User: What surface does this helical minibinder cover on its target, the toxin of a toxin-antitoxin system?

Target: MTWTIRFTRQAEKDLRRLTPKLRDKVKQILRNRVAVDPYCGKALVSDLRGYYSLRISYKDRLVYTIRDERLLVIVIRARTHYGE

Starting binder: MSYDERLTELMDLFFEFSDLADAVKSPALKAEIRQYASAVFKSYLRVLAMPEDEDDEDIELAEGVVNIEEMREVLRALRAEAANQ

Computed backbone of the complex, before any changes:
Amino acid sequence: MTWTIRFTRQAEKDLRRLTPKLRDKVKQILRNRVAVDPYCGKALVSDLRGYYSLRISYKDRLVYTIRDERLLVIVIRARTHYGE
Amino acid sequence: MSYDERLTELMDLFFEFSDLADAVKSPALKAEIRQYASAVFKSYLRVLAMPEDEDDEDIELAEGVVNIEEMREVLRALRAEAANQ
């Protein structure tokens, strides 16, 4: 069973700013991990359910939220290193 | 500050607080830092829910939206406290 992946406008802008290598890594993470089991990510806030992250690199994170009833994951940010 | 810049700053602040909380050993300090991280993330979500053309002054006055400059000052103070452990 595979989850549907959608992106916010901010996430799309983030992806365009990534190097081709990082963008490919993000695509692999989304396909191989998040779309298979989005609960594999780290929960971001203990008192606010449904928001998760996975590390892309040292300071780069994939941030997403899960819409369980729709088997849908919405990628909020694929943020890059500060000041880079 | 533009709408996109504010969202980016808030997400960056969130991870800076979160990374600091993970690094400190004191349970009390860790819990305090995580409360700041939570407030910053909730502020991010509130701004995200607002129109993209919302005036910056109105965003800053909105309930539950943290002041970014204040949070940077708090983060600097907490980093200094953590370094003294």

Reply: It covers a largely hydrophobic patch of strands and loops, including target L44, V45, L48, Y51 and V63. Around it lie basic target residues such as K13, R61, R77 and R79, and the acidic D47. All structures and outcomes here are computed predictions, not laboratory measurements. Each trial edits the incumbent, the best design so far.

User: Would D12→L disrupt binding to the target?

Reply: Yes, predicted binding is severely disrupted. In binder helix 1, D12 forms a salt bridge with target R79 and rests against Y82. The variant has no reliable placement, perhaps because a greasy leucine suits this polar edge poorly.

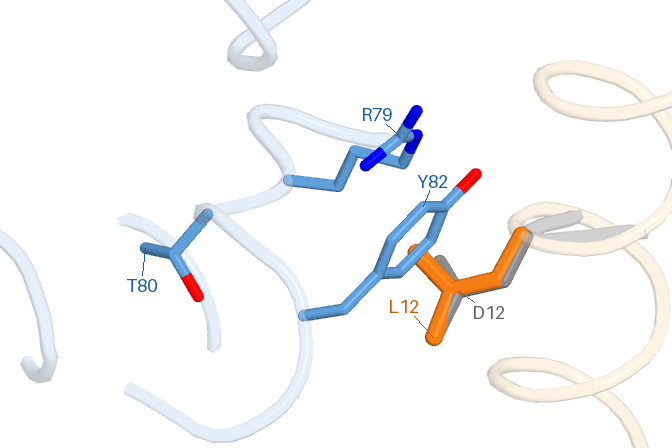
D12→L overlaid on the incumbent's pose near target R79 and Y82, with the old side chain gray, the new orange and target residues blue. Only one of the repeated predictions is pictured each time, with dashes for its possible hydrogen bonds; some don't hold up in repeat predictions, and the text doesn't count them.

User: Predict the consequence of F41→H with L48→A for target engagement.

Reply: Probably much weaker engagement, with no dependable pose. In helix 2, binder F41 nestles among target L44, V45, L48 and Y51, while binder L48 grazes target Q10. Polar histidine may suit that hydrophobic patch badly, though neither edit is isolated.

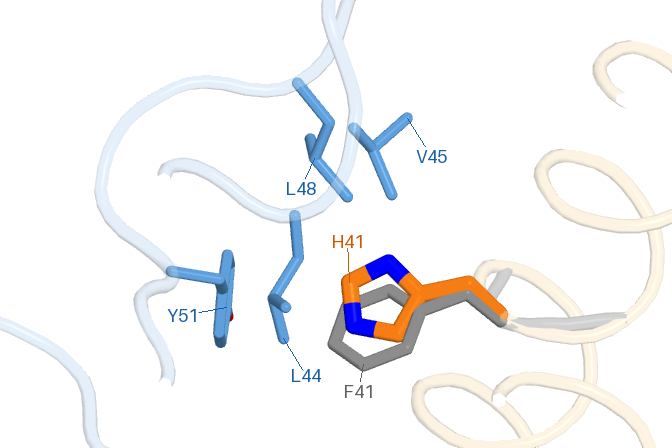
F41→H overlaid on the incumbent's pose, with target L44, V45, L48 and Y51.

User: Could D12→S with F14→Y weaken the interaction?

Reply: Yes, it likely weakens it greatly. Serine removes the charge facing target R79, and tyrosine adds a hydroxyl to the helix 1 ring lying against target L44 and V45. No trustworthy complex emerges to show what is responsible.

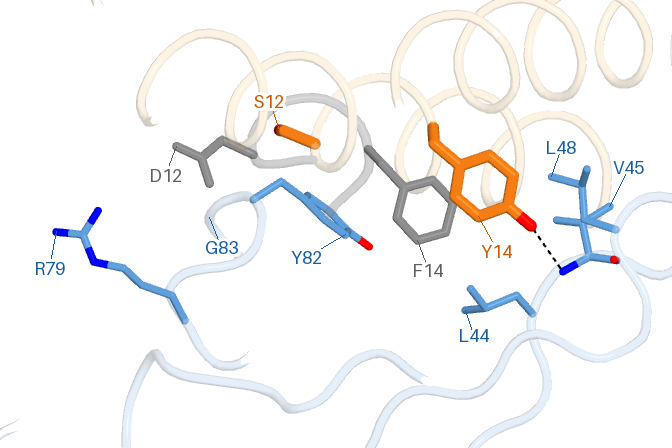
F14→Y and D12→S, with target L44, V45, R79 and Y82.

User: Would F15→E disrupt binding?

Reply: Yes, modelled binding falls sharply, leaving no convincing pose. Binder F15, in helix 1, lies across target L44, S53, R61 and V63. Glutamate presumably cannot replace that broad nonpolar face, even with an arginine nearby.

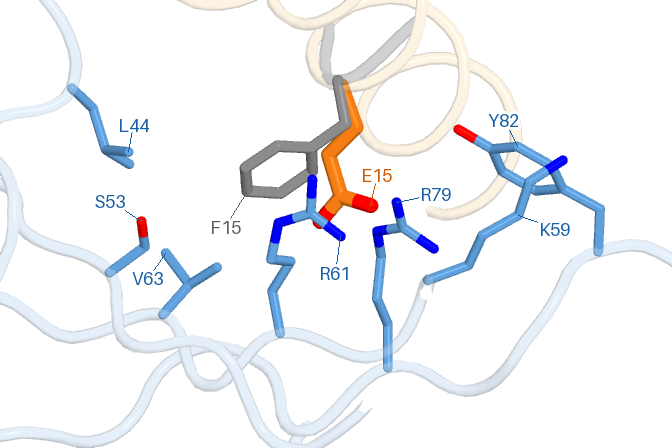
F15→E overlaid on the incumbent's pose, with target L44, S53, R61 and V63.

User: Predict the consequence of L45→W for engagement.

Reply: Probably far weaker engagement. Binder L45, in helix 2, leans on target Y51. Tryptophan is also hydrophobic but may be too bulky here, although the variant's placement is too uncertain to confirm crowding.

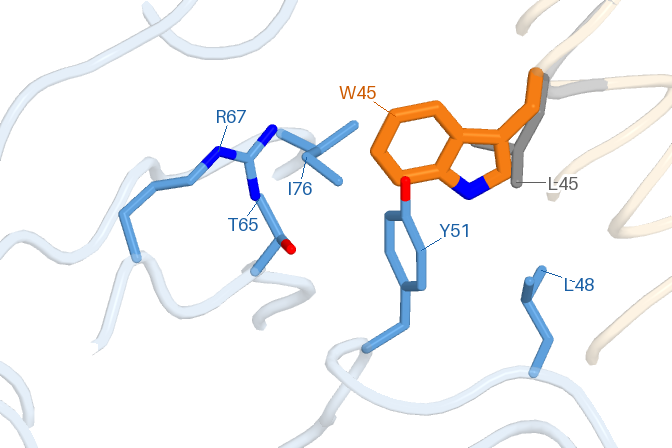
L45→W overlaid on the incumbent's pose, with target L48, Y51 and I76.

User: Could F15→Q with L45→F weaken the interaction?

Reply: Yes, it likely weakens it severely, with no credible docking. Glutamine removes the ring covering target L44 and V63, while phenylalanine adds bulk beside target Y51. Both echo earlier losses, and either could be responsible.

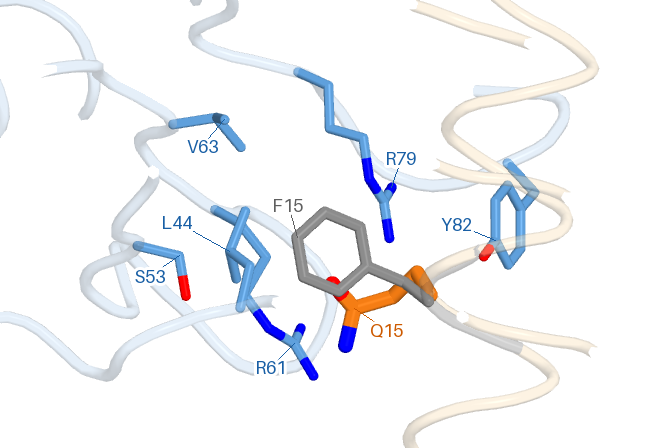
F15→Q overlaid on the incumbent's pose, with target L44, S53, R61 and V63.

User: Would Y3→I with D4→N disrupt binding?

Reply: Yes, a large loss is predicted, and no reliable pose remains. Early in helix 1, binder Y3 has no lasting target contact, while D4 pairs with target K13. Neutralizing that acid is a plausible cause, but the isoleucine could also matter.

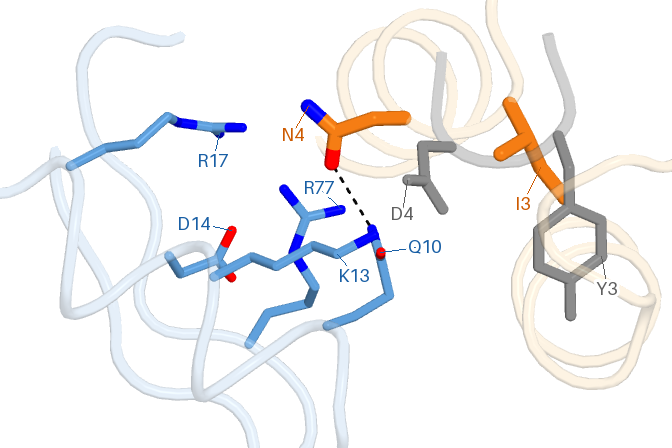
D4→N and Y3→I, with target Q10, K13 and R17.

User: Predict the consequence of L7→R for engagement.

Reply: Probably much weaker engagement. Binder L7, in helix 1, sits against target Q10, and the variant cannot be placed with confidence. A long, positive side chain may be unwelcome near target K13 and R77.

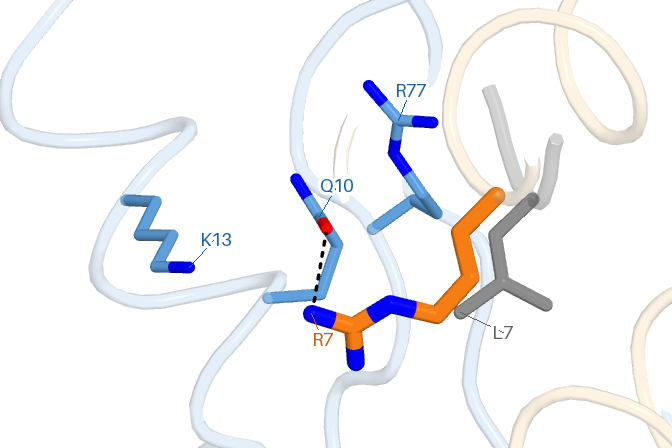
L7→R, with target Q10, K13 and R77.

User: Could T8→N weaken the interaction?

Reply: Unlikely; it is predicted to strengthen it, and this variant becomes the incumbent. Binder T8, in helix 1, hydrogen-bonds to target R77. Asparagine keeps that bond and also rests against target R79, so its longer polar reach may suit these arginines.

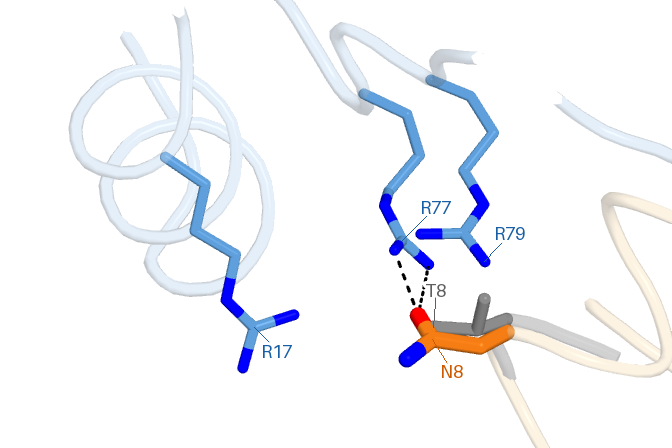
T8→N, with target R17, R77 and R79.

User: Would D4→E disrupt binding?

Reply: Yes, predicted binding is weaker. In the incumbent, binder D4 forms salt bridges with target R9 and K13, whereas the longer glutamate pairs with target R17 instead. The charge is unchanged, suggesting that its placement matters.

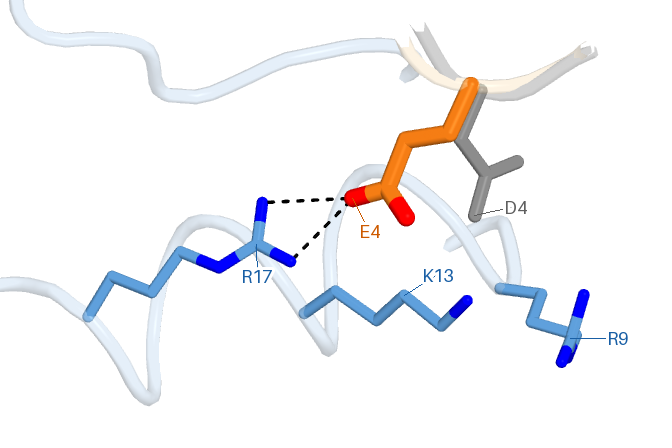
D4→E, with target R9, K13 and R17.

User: Predict the consequence of D12→E with K42→E for engagement.

Reply: Probably far weaker engagement, without a dependable pose. Binder K42, in helix 2, pairs with target D47, so reversing its charge may cause repulsion. Lengthening the acid facing target R79 could contribute too.

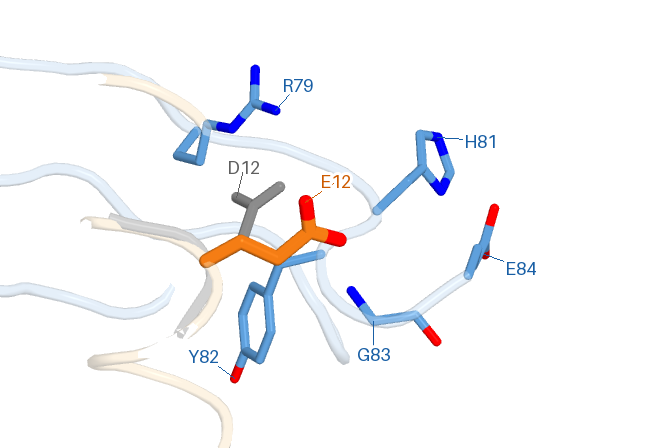
D12→E overlaid on the incumbent's pose, with target R79, Y82 and E84.

User: Could L7→F with K42→G weaken the interaction?

Reply: Yes, it likely weakens it greatly. Phenylalanine adds bulk beside target Q10, while glycine removes the salt bridge to target D47 and may loosen helix 2. The variant has no settled pose, and the effects cannot be separated.

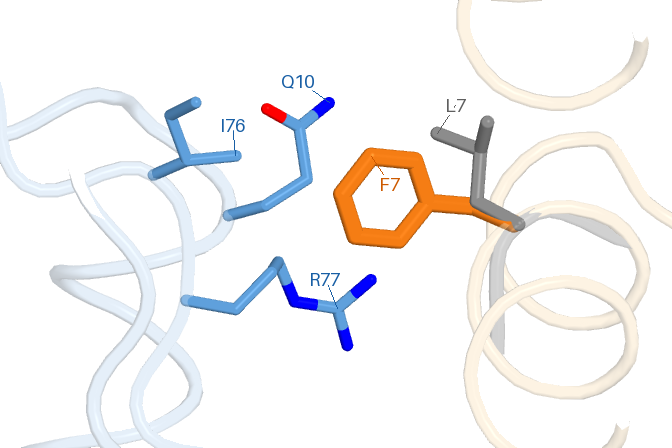
L7→F overlaid on the incumbent's pose, with target Q10, I76 and R77.

User: Would K42→F with E52→P disrupt binding?

Reply: Yes, severe disruption is predicted. Phenylalanine trades the salt bridge to target D47 for contact with target R49, and proline, in a binder loop, loses E52's bridge to target R9. Binder F14, F15 and S38 also lose contact with target V45, Y82 and D47, respectively, suggesting a wider disturbance.

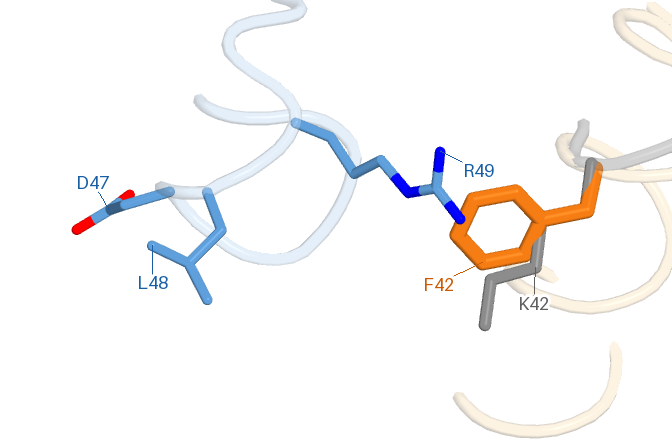
K42→F, with target D47, L48 and R49.

User: Predict the consequence of L7→Q with D19→I for engagement.

Reply: Probably weaker engagement. Glutamine still touches target Q10, but isoleucine, in helix 1, gives up D19's salt bridge to target R61 and hydrogen bond to target Y82. That loss is a plausible explanation, though it is not tested alone.

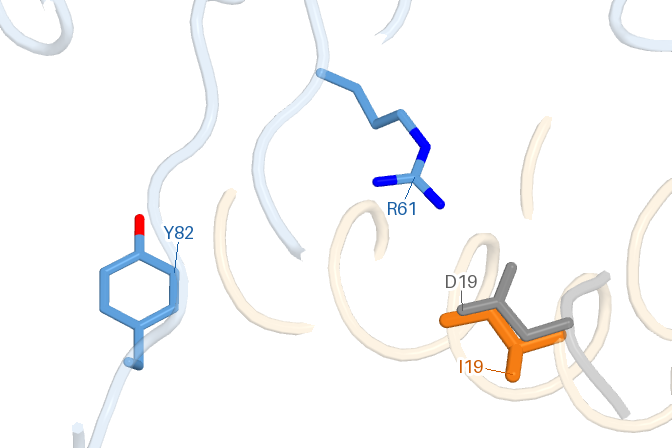
D19→I, with target R61 and Y82.

User: Could N8→T with E16→Q weaken the interaction?

Reply: Yes, it likely weakens it. Threonine keeps the bond to target R77 but loses contact with R79, reversing the earlier favorable edit. Further along helix 1, glutamine loses E16's contact with target G83, which may add to the cost.

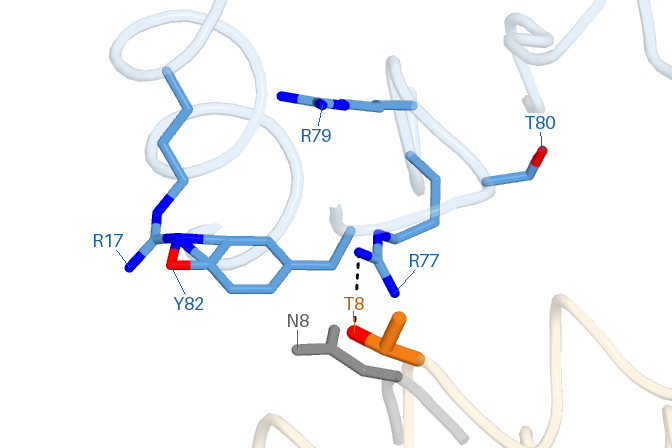
N8→T, with target R77 and R79.

User: Would D12→S with L48→E disrupt binding?

Reply: No, it enhances predicted binding, and both edits join the incumbent. Serine gives up the salt bridge and only brushes target R79, Y82 and G83. Binder E48 grazes target Q10, as leucine did, along with target T8 and I76. Such faint contacts do not explain the gain.

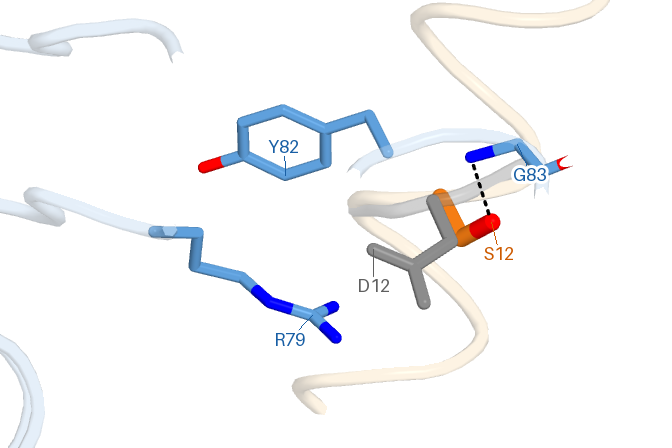
D12→S, with target R79, Y82 and G83.

User: Predict the consequence of F14→Y with R34→E for engagement.

Reply: Probably stronger engagement, and both edits are kept. Tyrosine retains contact with target L44 and V45, reaches target L48 and hydrogen-bonds to the backbone of V45. In helix 2, E34 meets target V45, whereas R34 had no lasting partner. Either edit could supply the gain.

Other contacts shift: binder S12 and E16 settle against target Y82, with E16 leaving G83. Binder F41 exchanges target V45 for V63, and binder F15 leaves target L44.

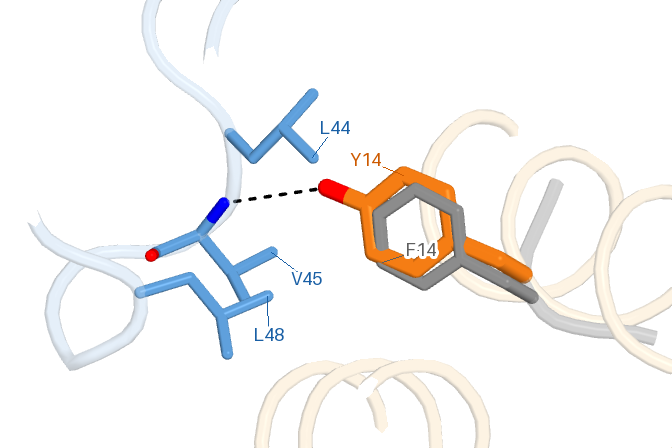
F14→Y, with target L44, V45 and L48.

User: Which design is best overall?

Reply: The incumbent carrying T8→N, D12→S, F14→Y, R34→E and L48→E, which has a confidently modelled interface and is predicted to bind far better than the start. D12→S and F14→Y fare badly as a pair in the starting design, so their effect appears to depend on the surrounding sequence.

Final binder: MSYDERLNELMSLYFEFSDLADAVKSPALKAEIEQYASAVFKSYLRVEAMPEDEDDEDIELAEGVVNIEEMREVLRALRAEAANQ

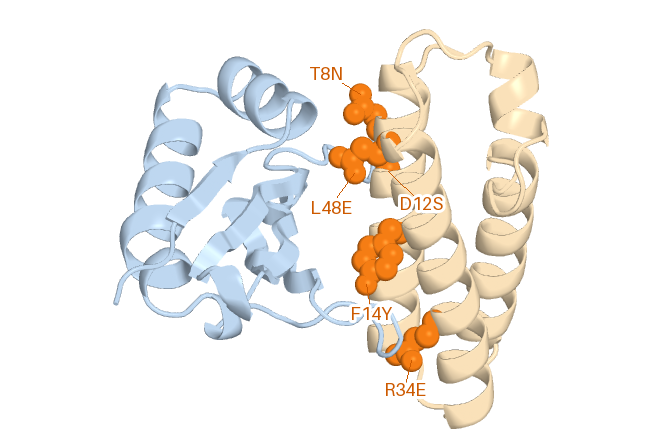
The final complex, with the target pale blue, the binder pale orange and side chains differing from the start as orange spheres.

User: What does this target want from a binder?

Reply: The predictions favor aromatic rings at binder positions 14, 15 and 41 over the hydrophobic patch, with tyrosine at 14 also able to bond to the target backbone. Binder M11 and Y44, both untested, extend that packing, and leucine suits positions 7 and 45.

Around this core, they favor well-placed polar partners: binder D4 for target R9 and K13, N8 for target R77, D19 for target R61, K42 for target D47, and E52 for target R9. Binder S12, E34 and E48, like Y14, are supported only in combination.

They disfavor leucine at binder position 12, glutamate at 4 or 15, arginine at 7 and tryptophan at 45. Paired edits also caution, less directly, against making position 41 polar or removing the charges at 4, 19, 42 and 52.